# Side chain by side chain: a minibinder for a HAD hydrolase-like protein

The target is a HAD hydrolase-like protein from Candidatus Avoscillospira, possibly a single domain of the full protein.

Target sequence: MLRYPCLVLDHDDTTVDSTRAVNYPQFCEAMARFRPQMEISEAQFFRYCFDPGFYGMCEQVLRYTPEEMEAHVAMWKEYHKTHHPQFFPGIPEILRRQRAEGGRYCVVSHSEADVILAAYDRAGVPRPDLVLGAEQPPEHRKPAPWPLQEIMRRFSLEAKDLLMVDDMPHGGVMARAVGVDFACAGWYGMLPDIEENMRRQCDFFFSTVEAFARFLFGDENAIAE

The starting design is a 63-residue minibinder: MKKEEILKNLKNPEIRKRFEELFKKAIEKGLSEEEIKKVYDDFGEFPGQLDLFLAQLEIEINK

Modelled complex:
Amino acid sequence: MLRYPCLVLDHDDTTVDSTRAVNYPQFCEAMARFRPQMEISEAQFFRYCFDPGFYGMCEQVLRYTPEEMEAHVAMWKEYHKTHHPQFFPGIPEILRRQRAEGGRYCVVSHSEADVILAAYDRAGVPRPDLVLGAEQPPEHRKPAPWPLQEIMRRFSLEAKDLLMVDDMPHGGVMARAVGVDFACAGWYGMLPDIEENMRRQCDFFFSTVEAFARFLFGDENAIAE
Amino acid sequence: MKKEEILKNLKNPEIRKRFEELFKKAIEKGLSEEEIKKVYDDFGEFPGQLDLFLAQLEIEINK
Repeated sequence: MLRYPCLVLDHDDTTVDSTRAVNYPQFCEAMARFRPQMEISEAQFFRYCFDPGFYGMCEQVLRYTPEEMEAHVAMWKEYHKTHHPQFFPGIPEILRRQRAEGGRYCVVSHSEADVILAAYDRAGVPRPDLVLGAEQPPEHRKPAPWPLQEIMRRFSLEAKDLLMVDDMPHGGVMARAVGVDFACAGWYGMLPDIEENMRRQCDFFFSTVEAFARFLFGDENAIAE
Repeated sequence: MKKEEILKNLKNPEIRKRFEELFKKAIEKGLSEEEIKKVYDDFGEFPGQLDLFLAQLEIEINK
């Protein structure tokens, strides 16, 4: 009945709208303080977050001193105490339907497990069956295959039962290592060149949550409501 | 030479050294230079993802 008995989900920019809704607005506040003469558009920010990543951007593009880096991180931490990303529209409905039809969902993320669980609780979405986050030792984090191996072992599942869902290539490398299908979450507003790259790396690509729901559940769409 | 095309873009000495090791193993396993280049092309467009290229190449070697 279910296309995949177990969904394995990234968190940031896959289930919750982290970059556009929280990280970019916070970044704009920091730029007003540290680099008021620079203007980095939302599109440029997404690109830098993809490559070379936030810390790489700060070092290579913003040319932060260590002191500026520390100050920005402090601003970021303070901002996140009161600004939390919301689930993308339609994702809660997918997760509720997955569970209601007897399936599972787990989270594998570079975010801390307690932050992830709080986001599920805040949104009223049932907690994942397992969350493997940044608290795990480095060898147990994507792109290492261990998170998928642990999920399969704990729930007595085979690779064909899992779908890895992620907006970044780390999930793809992890999934390929153990023969798990990789669905790329392209609904956060993925830039065309990044999308072209990600389409070469994934088994399935979805530009919208609606398309993802149709894929998982057939013609019926949990978010068509 | 696909190897040399890739090497030109690997500026970090540690990444270059690891690539040379993995390239040798890949050839020994029977991967073609074209197959190795295809793996590189998925990641090499974005220099910050060269560690993922190496991780993926190692996966292909161990298949």

The site on the target includes a patch formed by Phe50, Asp51 and Pro52, the loop residue Pro143, a helical stretch carrying Pro169, His170, Val173, Arg176 and Ala177, and another carrying Asn197, Arg200 and Gln201. The binder faces it with the end of helix 3, helix 4 and the loop between them.

None of these binders has been made or tested, so every structure and binding effect here is a prediction. Each mutant carries one substitution and is compared with the template, the best design up to that point.

## 1. F46L

F46L is a much poorer predicted binder than the starting design. In the binder's loop, Phe46 rests against the target's Phe50, Asp51 and Asn197. With leucine there, the model cannot place the binder reliably. Leucine is still hydrophobic, but it is smaller and lacks a flat ring, which suggests that the broad aromatic surface helps anchor the loop.

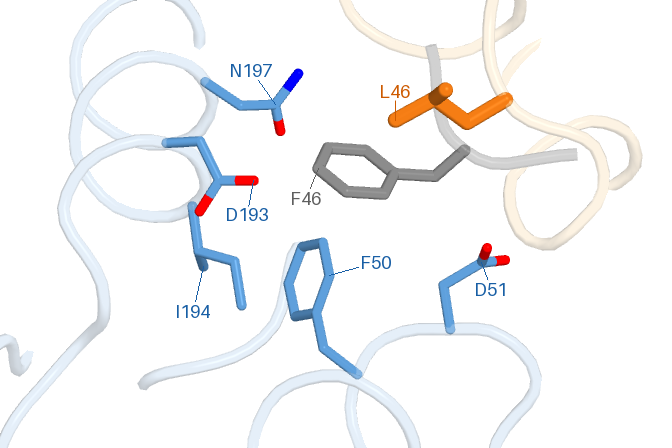
F46L laid onto the template's pose near the target's Phe50, Asp51 and Asn197, with the old side chain gray, the new one orange and target residues blue. In every panel, a dashed line is a polar contact in that particular model; a bond that most other predictions lack is treated as absent in the text.

## 2. I59F

I59F leaves predicted binding essentially unchanged. Ile59, on the binder's helix 4, lies against the target's Val173 and Ala177. Phenylalanine keeps both and also reaches the target's Pro143 and Pro145. There seems to be room for a ring, but the added contact brings no clear benefit, and the template keeps isoleucine.

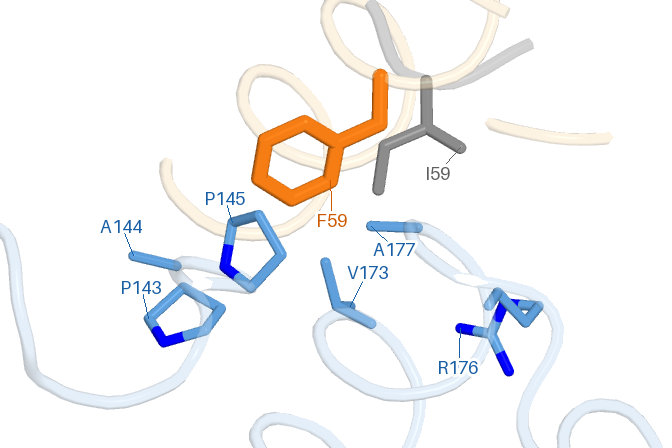
I59F with the target's Pro143, Pro145, Val173 and Ala177.

## 3. D42L

With D42L, predicted affinity is much higher. Asp42, on the binder's helix 3, forms a salt bridge with the target's Arg200 and touches Gln201, while its backbone hydrogen-bonds to Asn197 and Gln201. Leucine keeps the backbone bonds and lies against both Arg200 and Gln201.

Arginine and glutamine have polar tips, but their carbon stems can support a hydrophobic neighbor. Covering those stems may be worth more than the salt bridge, since aspartate has to shed tightly held water to enter an interface. D42L becomes the template.

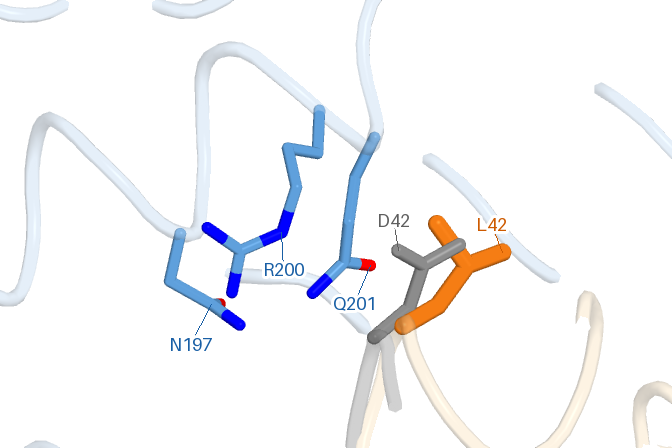
D42L with the target's Asn197, Arg200 and Gln201.

## 4. L52I

L52I makes predicted binding far weaker. Leu52, on the binder's helix 4, nestles among the target's Pro143, Pro169, His170 and Val173. Isoleucine reaches only His170 and Val173. The binder also loses Gln49's contact with target Phe50 and Leu42's backbone bond to target Gln201. The two side chains are isomers, so shape is the likely issue: isoleucine branches closer to the backbone and appears unable to fill the same space.

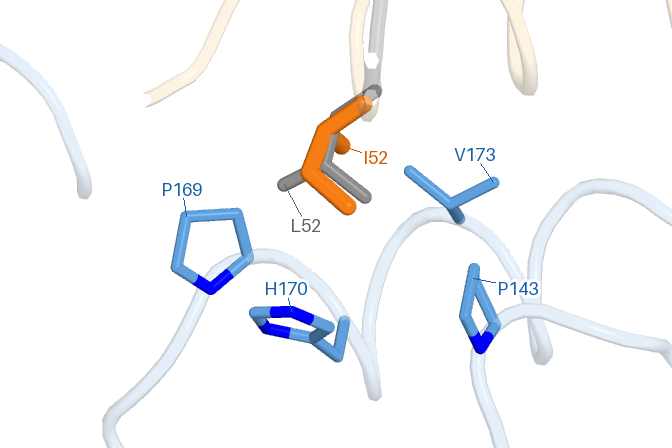
L52I with the target's Pro143, Pro169, His170 and Val173.

## 5. Q56I

Q56I is computed to be unfavorable. Gln56, on the binder's helix 4, lies against the target's Arg176 and hydrogen-bonds to it. Isoleucine touches Arg176 and Val173 but cannot supply that bond, and Leu42's backbone bond to target Gln201 is also lost. Hydrophobic contact apparently does not make up for removing the arginine's polar partner.

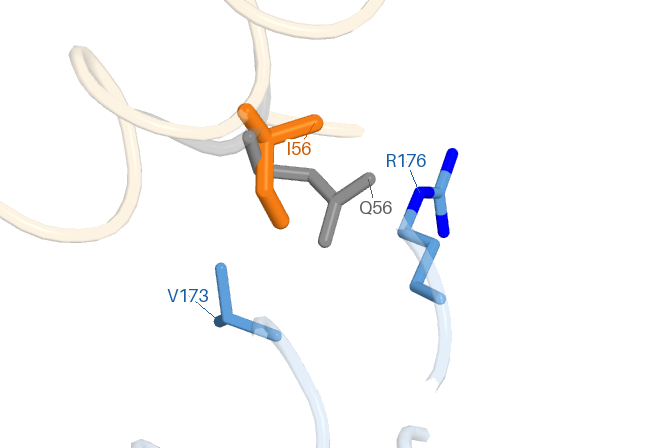
Q56I with the target's Val173 and Arg176.

## 6. F43Q

The F43Q mutant is much less likely to bind, by the model. Phe43, on the binder's helix 3, leans on the target's Val173 and Gln201. Glutamine hydrogen-bonds to Gln201 but leaves Val173. Elsewhere, the binder's Glu45 gains a hydrogen bond to target Asn197, while Leu42 loses its backbone bond to Gln201. The new polar contacts seem a poor exchange for a ring that covers the valine.

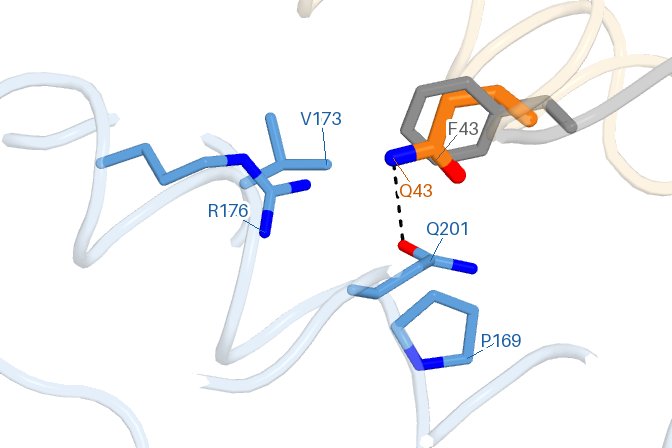
F43Q with the target's Pro169, Val173, Arg176 and Gln201.

## 7. G48S

G48S is a better predicted binder. Gly48, in the binder's loop, holds the target's Asp51 through a backbone hydrogen bond. Serine keeps that bond, adds another from its side chain and touches the target's Pro52. A small hydroxyl is a natural partner for a carboxylate, which plausibly explains the gain.

Leu42's backbone bond to target Gln201 disappears here too, so its loss alone is unlikely to explain the earlier setbacks. G48S joins D42L in the template.

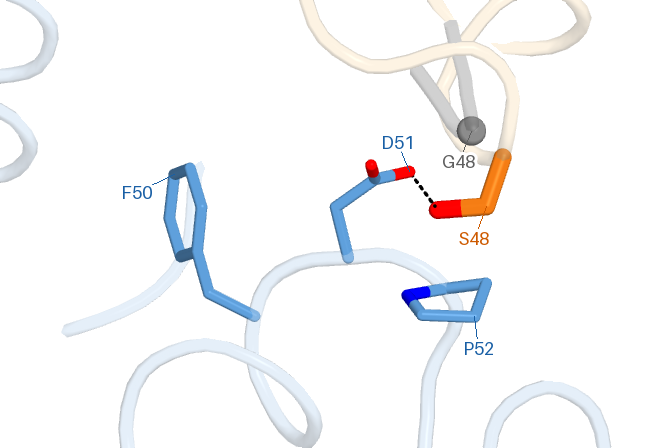
G48S with the target's Phe50, Asp51 and Pro52.

## 8. Q56W

Predicted affinity is lower with Q56W. The binder's Gln56 hydrogen-bonds to target Arg176, whereas tryptophan only grazes Arg176 and Val173. The binder also loses Gln49's bond to the target's Phe50 backbone and Ile59's contact with Val173. In return, its Glu45 bonds to target Asn197, and Phe46 reaches Asp193 and Ile194. The bulky ring may shift the binder, but as with isoleucine, the missing bond to Arg176 is a likely cost.

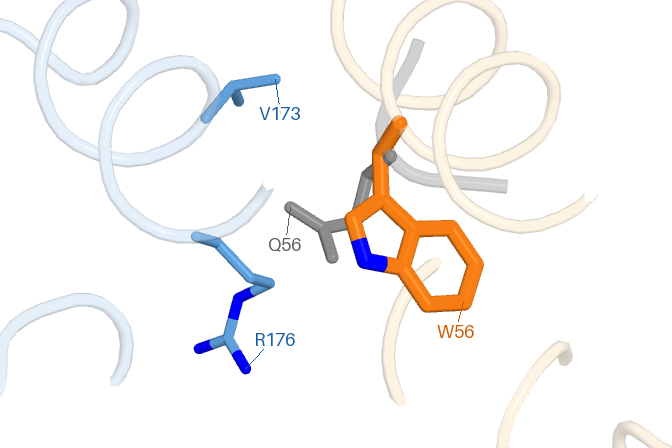
Q56W with the target's Val173 and Arg176.

## 9. L42R

L42R is computed to be strongly unfavorable. The binder's Leu42 rests on target Arg200, with its backbone bonded to Asn197. Arginine gives up both and settles against the target's Arg176, bringing positive charges together. The binder also loses Gln56's bond to Arg176, Gln49's bond to the Phe50 backbone and Ile59's contact with Val173. Repulsion probably compounds the loss of the leucine's fit.

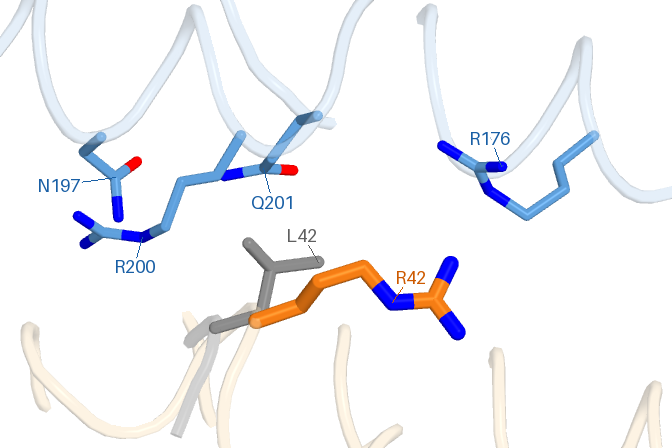
L42R with the target's Arg176, Asn197, Arg200 and Gln201.

## 10. I59L

I59L gives weaker predicted binding. The binder's Ile59 touches the target's Val173 and Ala177, but leucine keeps only Ala177. Leu42 regains its backbone bond to target Gln201, without rescuing the mutant. Since phenylalanine kept the Val173 contact and was tolerated, reaching that valine may be what matters at this position.

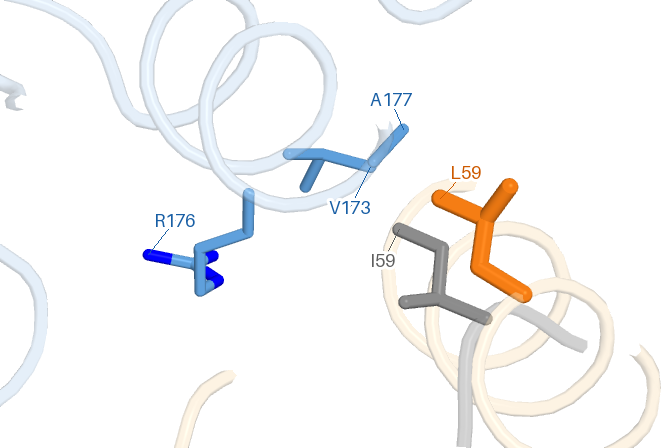
I59L with the target's Val173, Arg176 and Ala177.

## 11. Q49V

Q49V yields a far poorer predicted binder. Gln49, in the binder's loop, lies against the target's Phe50 and hydrogen-bonds to its backbone. Valine does neither and merely brushes the target's Pro169. The binder's Ser48 picks up a bond to the Phe50 backbone, and Phe46 reaches target Ile194, but these do not compensate. Glutamine's combination of reach and a polar tip seems to be needed.

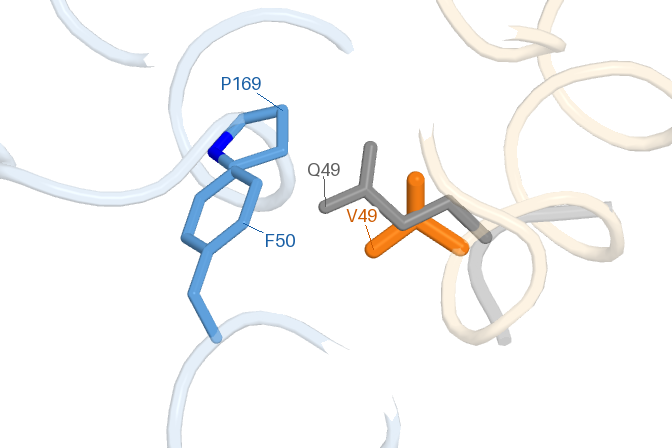
Q49V with the target's Phe50 and Pro169.

## 12. P47H

With P47H, the design is far less likely to bind, by the model. Pro47, in the binder's loop, makes only glancing contact with target Asp51, yet the histidine mutant has no reliable bound position. So faint a contact does not explain the result. Proline restricts the backbone, and it may hold the loop in the shape its neighbors need.

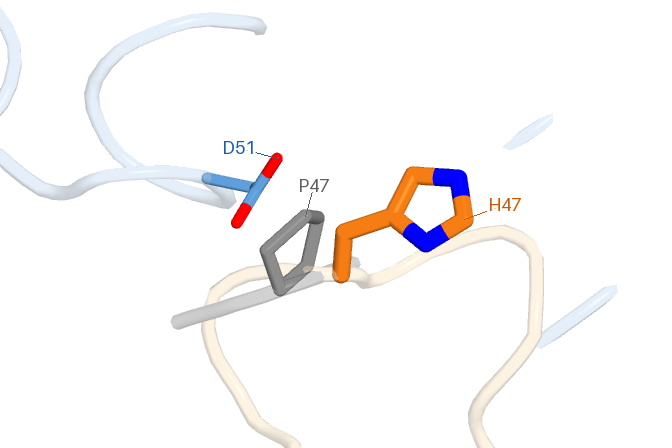
P47H laid onto the template's pose near the target's Asp51.

## 13. E45P

E45P raises predicted affinity. Glu45, in the binder's loop, forms a salt bridge with target Arg200, while proline makes no consistent contact with the target. The contacts therefore do not account for the gain. One possibility is that proline stiffens the loop, so that less freedom is lost on binding. E45P is carried into the template alongside D42L and G48S.

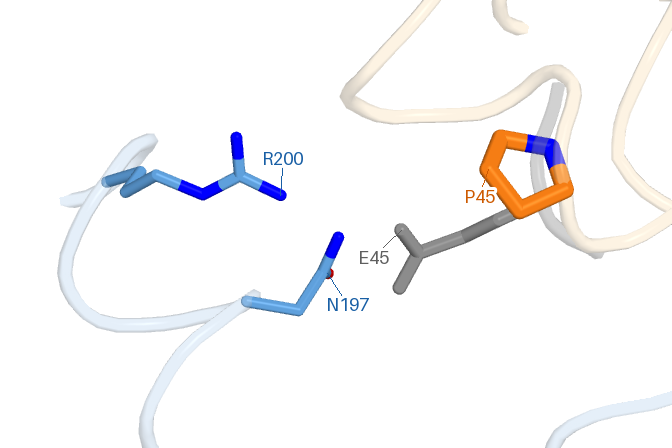
E45P with the target's Asn197 and Arg200.

## 14. L52V

Predicted binding is much weaker with L52V. Valine keeps the binder's contacts with target Pro169, His170 and Val173, but falls short of Pro143. The binder's Ala55 touches Pro143 instead, its Gly44 backbone bonds to target Arg200, and its own Asp51 bonds to target His170. Ile59 loses a contact that the current template makes with target Arg176.

Valine and isoleucine both branch near the backbone, both miss Pro143 and both suit a helix less well than leucine. Fit and helix stability could each contribute.

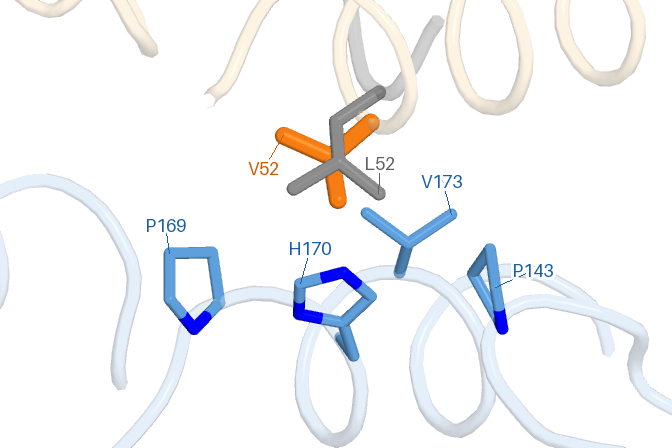
L52V with the target's Pro143, Pro169, His170 and Val173.

## 15. L42F

L42F sharply lowers predicted affinity. Like the binder's Leu42, phenylalanine lies against the target's Arg200 and Gln201 and keeps the backbone bond to Asn197. The only contact lost is between Ile59 and target Arg176, which hardly explains so large a drop. The rigid ring may fit less comfortably, and hydrophobicity alone is evidently not enough.

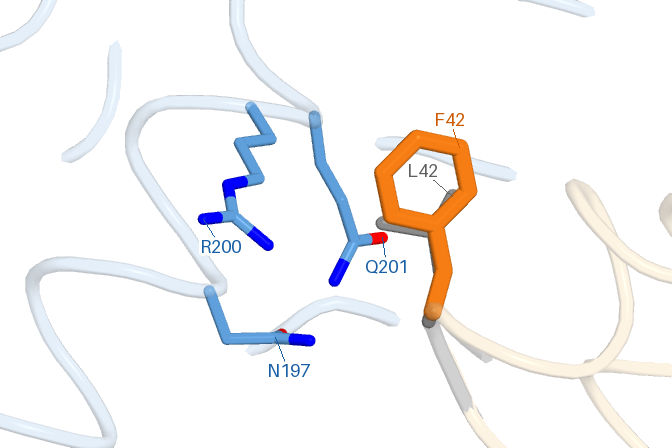
L42F with the target's Asn197, Arg200 and Gln201.

## 16. L42E

L42E is a much poorer predicted binder. Glutamate forms a salt bridge with target Arg176 and has backbone bonds to Asn197 and Gln201, but it abandons leucine's snug contact with Arg200 and Gln201. The binder's Ser48 gains a bond to the target's Phe50 backbone and closer contact with Asp51, while Gln49 loses its bond to Phe50 and Ile59 leaves Arg176. With aspartate, glutamate and arginine all trailing leucine, charge of either sign seems ill suited to this position.

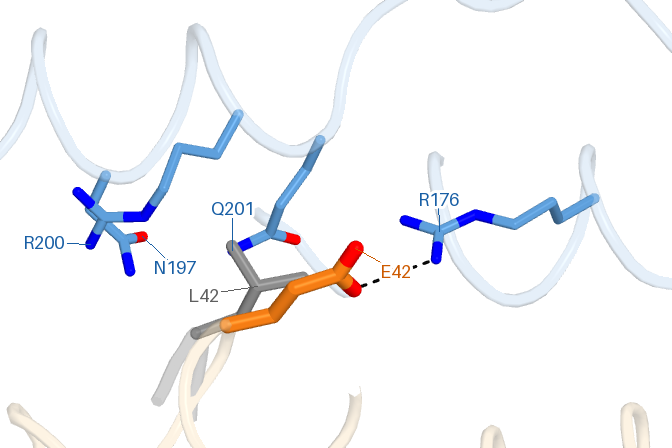
L42E with the target's Arg176, Asn197, Arg200 and Gln201.

## 17. Q49A

Q49A is computed to be highly unfavorable. The binder's Gln49 both touches target Phe50 and bonds to its backbone, whereas alanine has no lasting contact with the target. Ile59 also loses its contact with target Arg176. Alanine is too small to be a likely source of crowding, so this result and Q49V together point to the value of glutamine's own interactions.

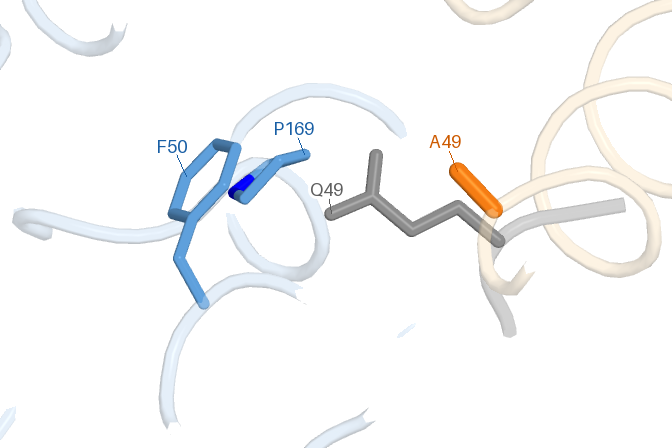
Q49A with the target's Phe50 and Pro169.

## The final design

The best design is D42L+E45P+G48S. Its predicted binding is much stronger than that of the starting design, and its interface is modelled with confidence.

Final sequence: MKKEEILKNLKNPEIRKRFEELFKKAIEKGLSEEEIKKVYDLFGPFPSQLDLFLAQLEIEINK

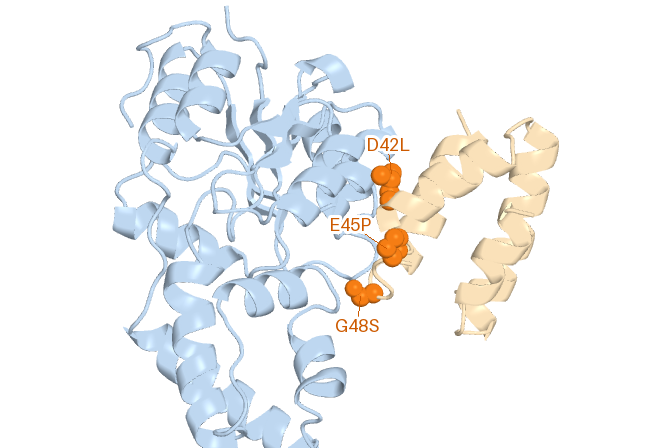
The final complex, with the target pale blue, the binder pale orange and the side chains that differ from the start shown as orange spheres.

## What this target wants

The predictions favor hydrophobic side chains of particular shapes on the binder's helices. Leu42 lies along the target's Arg200 and Gln201, Phe43 covers Val173, and Leu52 fits among Pro143, Pro169, His170 and Val173. Position 59 does best with a side chain that reaches both Val173 and Ala177, either isoleucine or phenylalanine.

In the binder's loop, they favor the ring of Phe46 against target Phe50, with prolines at 45 and 47 that may steady the backbone. The preferred polar contacts come from uncharged side chains: Ser48 to the target's Asp51, Gln49 to its Phe50 backbone and Gln56 to its Arg176.

The predictions argue against charge or phenylalanine at binder position 42, isoleucine or valine at 52, and leucine at 59. They also disfavor giving up the rings at 43 and 46, the proline at 47, or the glutamines at 49 and 56. Although the target's arginines offer salt bridges, the modelled binder does better without the acidic side chains at 42 and 45 that form them.